# A nanobody against SKA complex subunit 1

The target was SKA complex subunit 1 from Amniota, possibly a single domain of it; the SKA complex helps chromosomes stay attached to spindle microtubules during cell division. The site posed a mixed chemical problem. Ile27, Val39, Leu42 and Phe68 offered greasy surface, but polar and charged neighbors surrounded them: Ser23, Lys26, Gln30, Lys66, Glu67 and Gln70. A binder had to bury the first group without leaving the second unsatisfied.

Target sequence: MRGRLTLAQINTTLQALHAAAASKYKILHQNPKSMPTAVCSLYHRFQEEETKETKGEIFVVEADLKEFTQLKMDKRFHTILNVLRHCQRVREVRGGRLVRYVLC

The binder was a nanobody, which meets its target mainly through three loops, CDR1, CDR2 and CDR3.

Starting nanobody: QVQLQESGGGLVQAGGSLRLSCTASGRTDDVLSMGWFRQAPGKDREFVAAIRLLLGNTDNAGSVKGRFTISRDNAKNTVYLQMNSLKPEDTAVYYCAAADSFRLRDEDKYDYWGQGTQVTVSS

Co-folded model of the target and the binder:
């Protein structure tokens, strides 16, 4: 017997998205001069990914989810993302060959 | 290139407490996370708790949530595992591990490991 998507599974994914964002934005609030090289590279990537459409918003990209969460980027994840978009908890902003997931 | 030294293991009665320490030395600049795994006799090694050193956020296995607390002292390159309300099933060798990744639960992301310290909880 196979389970369907549950509200708990959807909420777990949403919580992981918010946790990834918290990690990203905590790095952005630090002084890059005092960062290890690998973290400084993340800092600069985060700054380069900002656009006019995302200014003032909280967003993550797929690389952030891979960096900060245990989420697998599979069909189930994308199905959950579609649900979250329908429920207006996530927006997609596309540009420069990148998809930004804005948390609402 | 990164060496990890655990301390604080030992024998304790059920309900008691221990504090484990793990100090990193060597080329620690790119160590982004540190954590604890444990292996009981005849069982697979399992995740216990981990912390992102620069960010401070933590993750604990469900079996130890509310009882174990991981913390850090970055000035000393040291992480601590405070283990409270110990149970006989917590008996294991506890391994400190370090990674140049923010991934906390994935054992295969940890490239540096300590020798392990025995924790024995008597009934």

Both sequences are numbered straight along the chain. Every structure and every binding effect described here was calculated, not measured.

In the starting model, CDR2 supplied Leu55, which sat against the target's Ser23, Lys26 and Ile27 while its backbone hydrogen-bonded to Lys26. Arg52, also in CDR2, reached the backbone of the target's Phe68. From CDR3, Phe102 covered Ile27, Val39, Leu42, Glu67 and Phe68. This design was the first reference.

1. The first mutant carried three replacements, V31T in CDR1, L54Q in CDR2 and R103L in CDR3. Its predicted binding was stronger, so all three were carried forward. Leu54 had rested on the target's Val39; Gln54 kept that contact, added Pro36 and hydrogen-bonded to Gln30. Arg103 had hydrogen-bonded to the backbone of Lys66 and Thr69, whereas Leu103 lay against Phe68 and Thr69. Residue 31 made no steady contact in either form. A plausible reason is that Gln54 could satisfy a polar neighbor and still cover greasy surface, but the three changes came together and the credit cannot be divided.

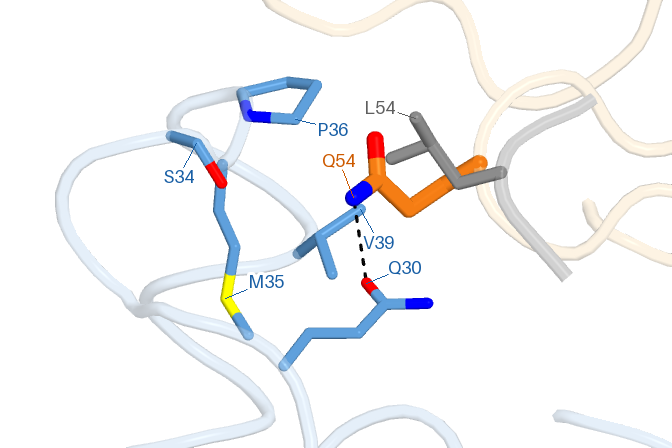
Close-up of L54Q with target residues Gln30, Ser34, Met35, Pro36 and Val39; the old side chain is gray, the new one orange and the target blue. Throughout, dashed lines are the polar contacts of just the one model drawn; only those that persist from model to model count as bonds in the text.

2. The next mutant had one replacement in CDR3, D106L. Predicted binding was about the same, and the reference stayed as it was. Asp106 had made only slight contact with the target's Gln70, while Leu106 settled firmly against it. At the same time, the binder's Phe102 lost its contact with Leu42. The gain and the loss may have offset each other.

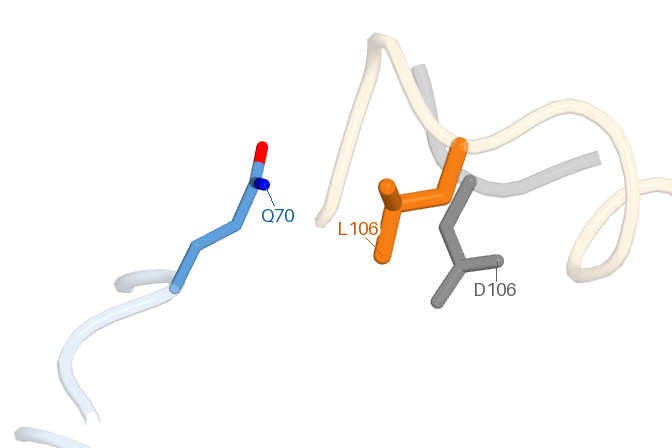
Close-up of D106L beside target residue Gln70.

3. In CDR2, the replacement was L55Y. Predicted binding was far weaker, and Leu55 was kept. In the reference, Leu55 touched the target's Ser23, Lys26 and Ile27, and its backbone hydrogen-bonded to Lys26. With Tyr55, the model gave no reliable placement of the nanobody, so no new contacts can be read. Tyrosine's larger, partly polar side chain was probably a poor substitute for a compact greasy one here.

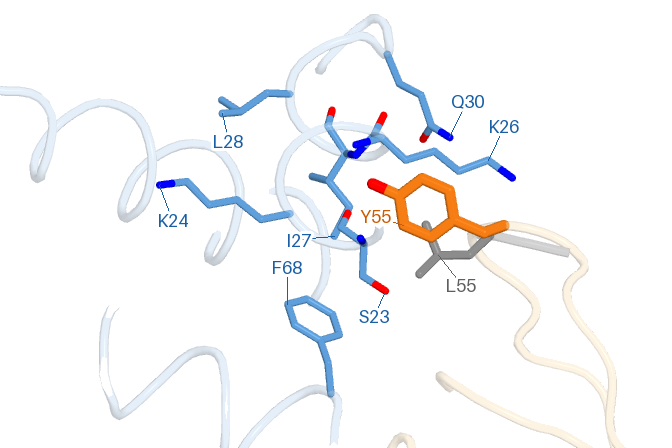
Close-up of L55Y, laid onto the earlier design's pose, with target residues Ser23, Lys24, Lys26, Ile27, Leu28, Gln30 and Phe68.

4. The same position was then changed to a small acid, L55D. This mutant, too, had far weaker predicted binding, and the reference did not change. The contacts at stake were again those with Ser23, Lys26 and Ile27, and again the modelled complex had no dependable arrangement. Aspartate's negative charge might have seemed suited to Lys26, but a charged group is a poor partner for greasy Ile27, which is the likelier reason for the loss.

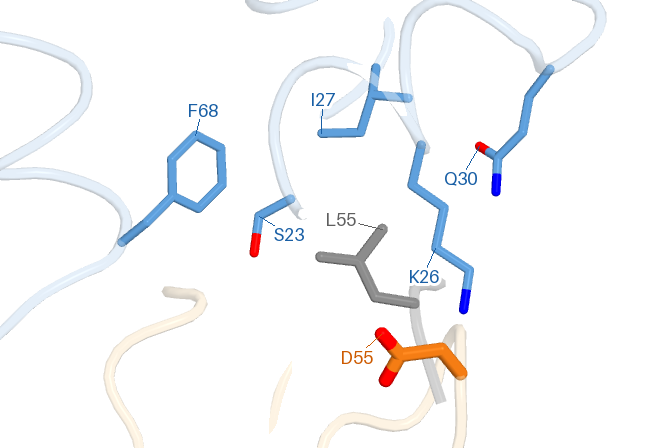
Close-up of L55D with target residues Ser23, Lys26, Ile27, Gln30 and Phe68.

5. Next came R52N, also in CDR2. Predicted binding was weaker, though not drastically so, and Arg52 stayed. In the reference, its side chain hydrogen-bonded to the target's Ser23 and to the backbone of Phe68. Asn52 held neither partner steadily, and the binder's neighboring Leu55 lost its contact with Ile27. Asparagine is polar but much shorter than arginine, so it probably could not reach.

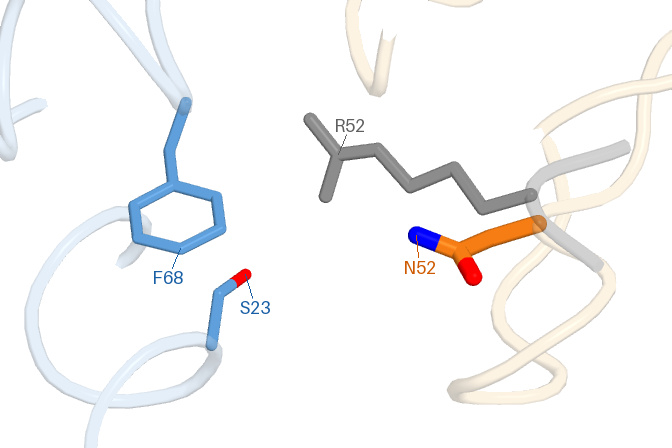
Close-up of R52N with target residues Ser23 and Phe68.

6. Three replacements came together in this mutant: D30W and L32F in CDR1, with R52T in CDR2. Predicted binding was far weaker, and none was kept. Asp30 had only brushed the target's Ala38, and Leu32 had lightly touched Ala38, Val39 and Glu67; Arg52 had provided the hydrogen bonds to Ser23 and Phe68. The mutant had no trustworthy pose. Threonine is too short to stand in for arginine, which may explain part of the loss, but the share owed to the two bulky CDR1 side chains is unknown.

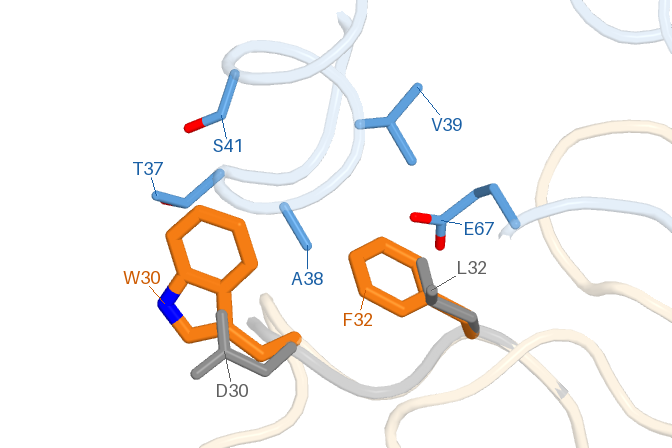
Close-up of D30W and L32F, laid onto the earlier design's pose, with target residues Thr37, Ala38, Val39, Ser41 and Glu67.

7. D29S in CDR1 was paired with L55F in CDR2. The result was far weaker predicted binding, and the reference stood. Asp29 had made only light contact with the target's Pro36, Thr37 and Ala38, while Leu55 had its full set of contacts with Ser23, Lys26 and Ile27. Neither new residue could be placed with confidence. Phenylalanine is greasy like leucine but larger, so size may have been the trouble at 55, although D29S was changed as well.

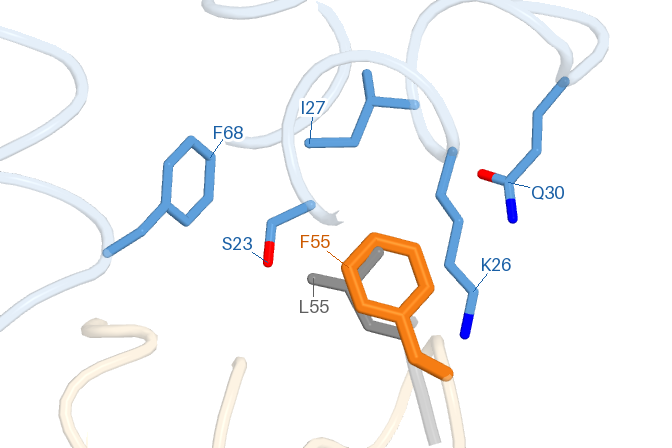
Close-up of L55F with target residues Ser23, Lys26, Ile27, Gln30 and Phe68.

8. This mutant combined L32M in CDR1, R52L in CDR2 and F102H in CDR3. Its predicted binding was far weaker, and all three were dropped. Arg52 had hydrogen-bonded to the target's Ser23 and the Phe68 backbone, and Phe102 had covered Leu42, Glu67 and Phe68. No reliable pose replaced those contacts. Leucine cannot hydrogen-bond through its side chain, and histidine is smaller and more polar than phenylalanine; either change could have hurt, and the mutant does not separate them.

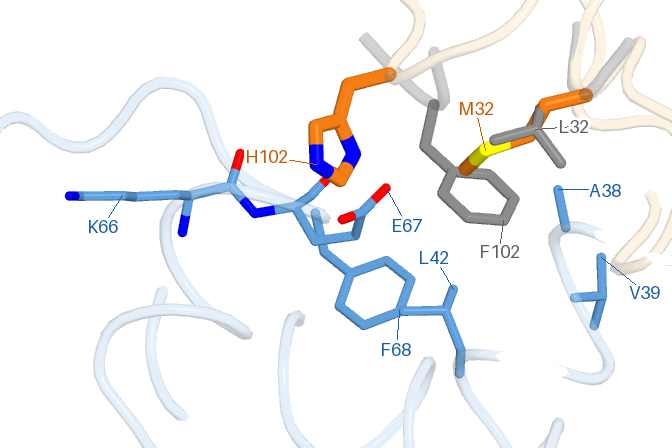
Close-up of F102H and L32M, laid onto the earlier design's pose, with target residues Ala38, Val39, Leu42, Lys66, Glu67 and Phe68.

9. N57Q in CDR2 was joined by D106L in CDR3, the latter seen before on its own. Predicted binding was stronger, and both entered the reference. Asn57 had made no steady contact, whereas Gln57 hydrogen-bonded to the target's Ser23. Leu106 again lay against Gln70. Since D106L alone had made little difference, the gain probably came from the longer amide at 57 or from the pairing; N57Q was not tested alone.

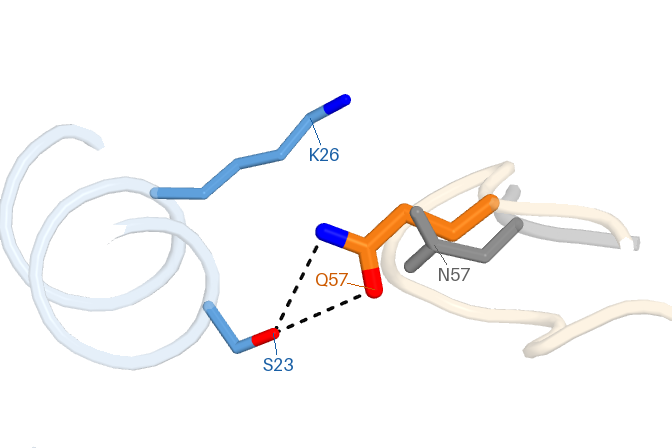
Close-up of N57Q with target residues Ser23 and Lys26.

10. Here the replacements were L32M in CDR1, R52I in CDR2 and L103Q in CDR3. Predicted binding was far weaker, and the reference was unchanged. Arg52's hydrogen bonds to Ser23 and the Phe68 backbone were at risk, as was Leu103's contact with the target's Phe68 and Thr69. The model offered no dependable pose. Isoleucine has no polar group to replace arginine's, a likely contributor, but the trio cannot be untangled.

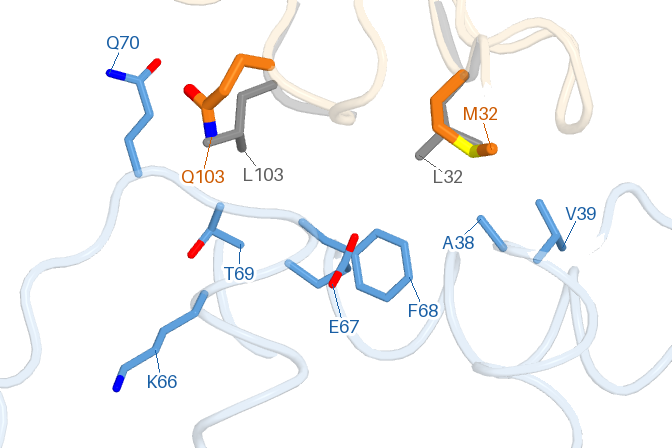
Close-up of L103Q and L32M, laid onto the earlier design's pose, with target residues Ala38, Val39, Lys66, Glu67, Phe68, Thr69 and Gln70.

11. R52F in CDR2 was combined with L106S in CDR3. Once more, predicted binding was far weaker, and neither was kept. Arg52 had been hydrogen-bonded to the target's Ser23 and the Phe68 backbone, and Leu106 had rested on Gln70. With both changed, the nanobody could not be placed reliably. Phenylalanine brings greasy bulk but no hydrogen bonds, which probably mattered, though L106S may have added to the damage.

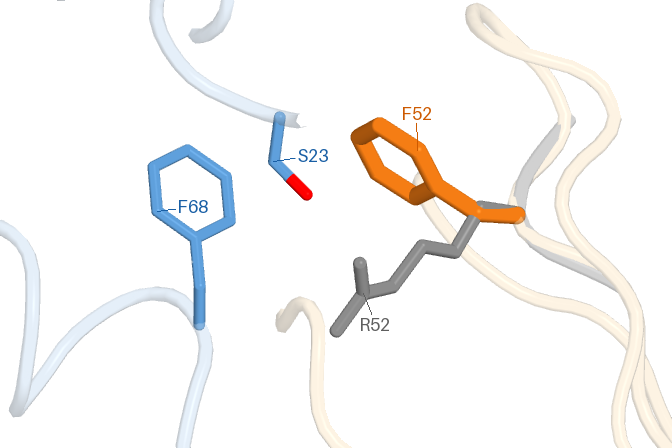
Close-up of R52F, laid onto the earlier design's pose, with target residues Ser23 and Phe68.

12. This mutant paired D29N in CDR1 with L103Y in CDR3. Predicted binding was far weaker, and the reference held. Asp29 had only grazed the target's Pro36, but Leu103 had sat against Phe68 and Thr69. No confident arrangement emerged for either new residue. Tyrosine may have been too large for the space leucine filled, yet the loss of aspartate's charge at 29 cannot be excluded.

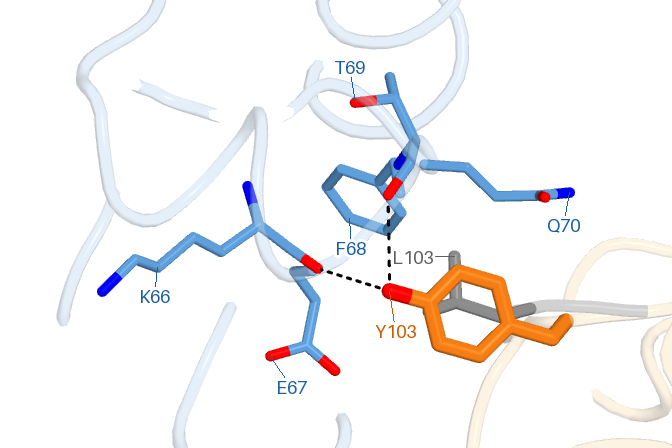
Close-up of L103Y with target residues Lys66, Glu67, Phe68, Thr69 and Gln70.

13. Position 55 was changed again, this time by L55I alone. Predicted binding was far weaker, so leucine remained. Yet Ile55 still touched the target's Ser23, Lys26 and Ile27, and its backbone still hydrogen-bonded to Lys26. Elsewhere, Gln57 gained contact with Ser23 and Gln54 lost contact with Pro36. These contacts do not explain so large a drop. Isoleucine matches leucine in size and greasiness but branches differently, and that shape may have mattered.

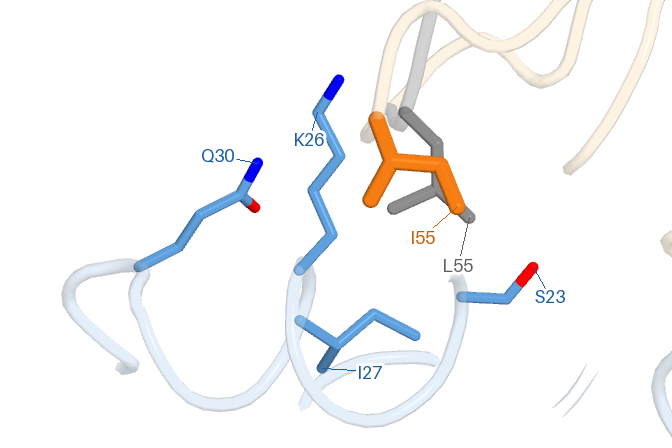
Close-up of L55I with target residues Ser23, Lys26, Ile27 and Gln30.

14. D111K, in CDR3, was a single replacement. Predicted binding was stronger, and Lys111 joined the reference. Neither Asp111 nor Lys111 made steady contact with the target, so the contacts give no reason for the gain. The replacement reversed a charge, which could act at a distance or within the nanobody itself, but nothing here decides between them.

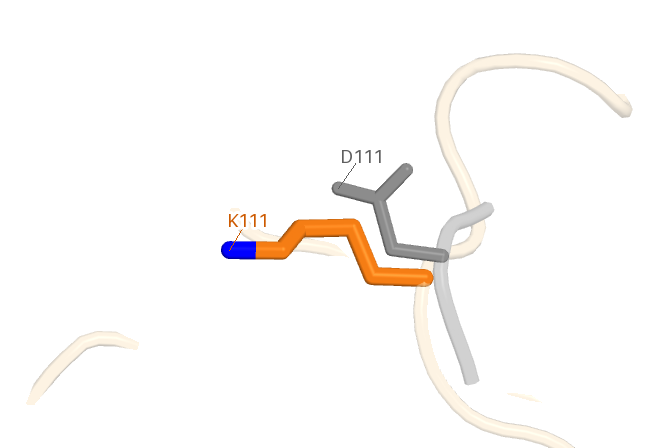
Close-up of D111K, where no target residue is close enough to be drawn.

15. In CDR3, L106I was tried alone. Predicted binding was essentially unchanged, and Leu106 stayed. Both side chains rested on the target's Gln70. They are equally greasy and alike in size, which probably explains the tie.

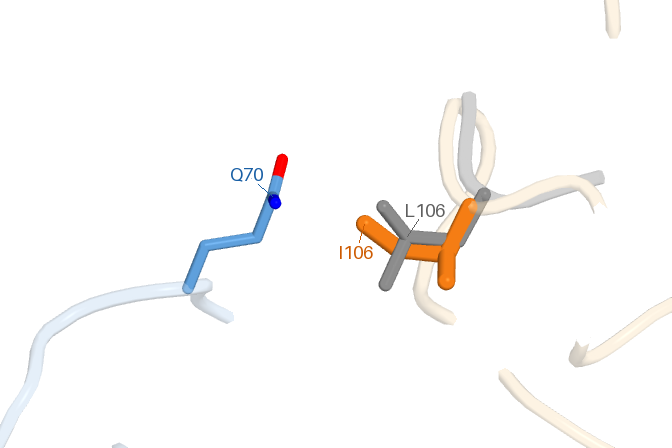
Close-up of L106I beside target residue Gln70.

16. L32I in CDR1 was paired with F102L in CDR3. Predicted binding was far weaker, and neither was adopted. Ile32 touched the target more firmly than Leu32 had, meeting Pro36, Ala38 and Val39. Phe102 had covered Glu67 and Phe68, but Leu102 kept only Phe68. The smaller, non-aromatic side chain may have covered too little, though the pair leaves the blame shared.

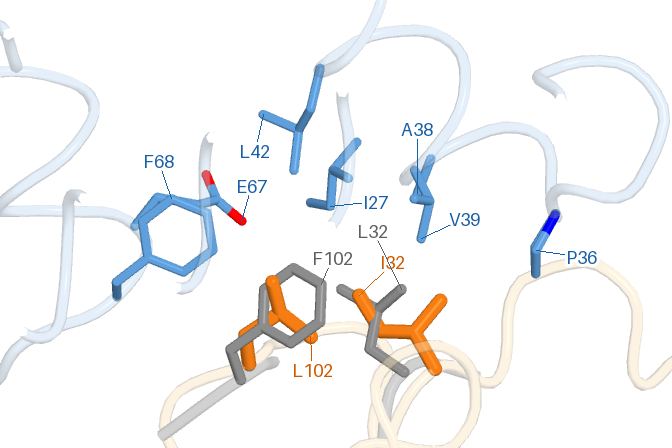
Close-up of F102L and L32I with target residues Ile27, Pro36, Ala38, Val39, Leu42, Glu67 and Phe68.

The best design was therefore the reference after D111K, carrying V31T, L54Q, N57Q, R103L, D106L and D111K. Its predicted binding was far stronger than that of the starting nanobody.

Final nanobody: QVQLQESGGGLVQAGGSLRLSCTASGRTDDTLSMGWFRQAPGKDREFVAAIRLQLGQTDNAGSVKGRFTISRDNAKNTVYLQMNSLKPEDTAVYYCAAADSFLLRLEDKYKYWGQGTQVTVSS

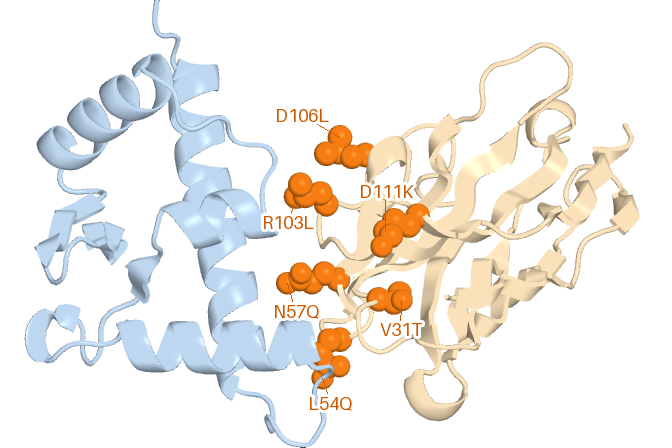
The whole final complex, with the target in pale blue, the binder in pale orange and the side chains that differ from the start as orange spheres.

What, then, did this target want from a binder? The predictions favored a greasy center with well-placed polar contacts around it. Position 55 gave the clearest lesson: leucine suited the patch formed by Ser23, Lys26 and Ile27, and tyrosine, aspartate and even isoleucine each cost a great deal alone. Position 52 favored arginine, long enough to hydrogen-bond to Ser23 and the Phe68 backbone; asparagine alone was weaker, and every mutant with a greasy residue or threonine there did far worse, always alongside other changes.

Near Gln30 and Ser23, glutamine at 54 and 57 appeared useful, although each arrived in company. In CDR3, phenylalanine at 102 and leucine at 103 covered Phe68 and its neighbors, and the mutants that altered them fared badly, again only in combination. Position 106 was more forgiving, with leucine and isoleucine equivalent against Gln70. Lysine at 111 helped for reasons the contacts did not show. The predictions advised against bulk or charge at 55 and against short or purely greasy side chains at 52. They also urged caution in CDR1 at 29, 30 and 32, where every mutant tried did far worse but none tested those positions alone.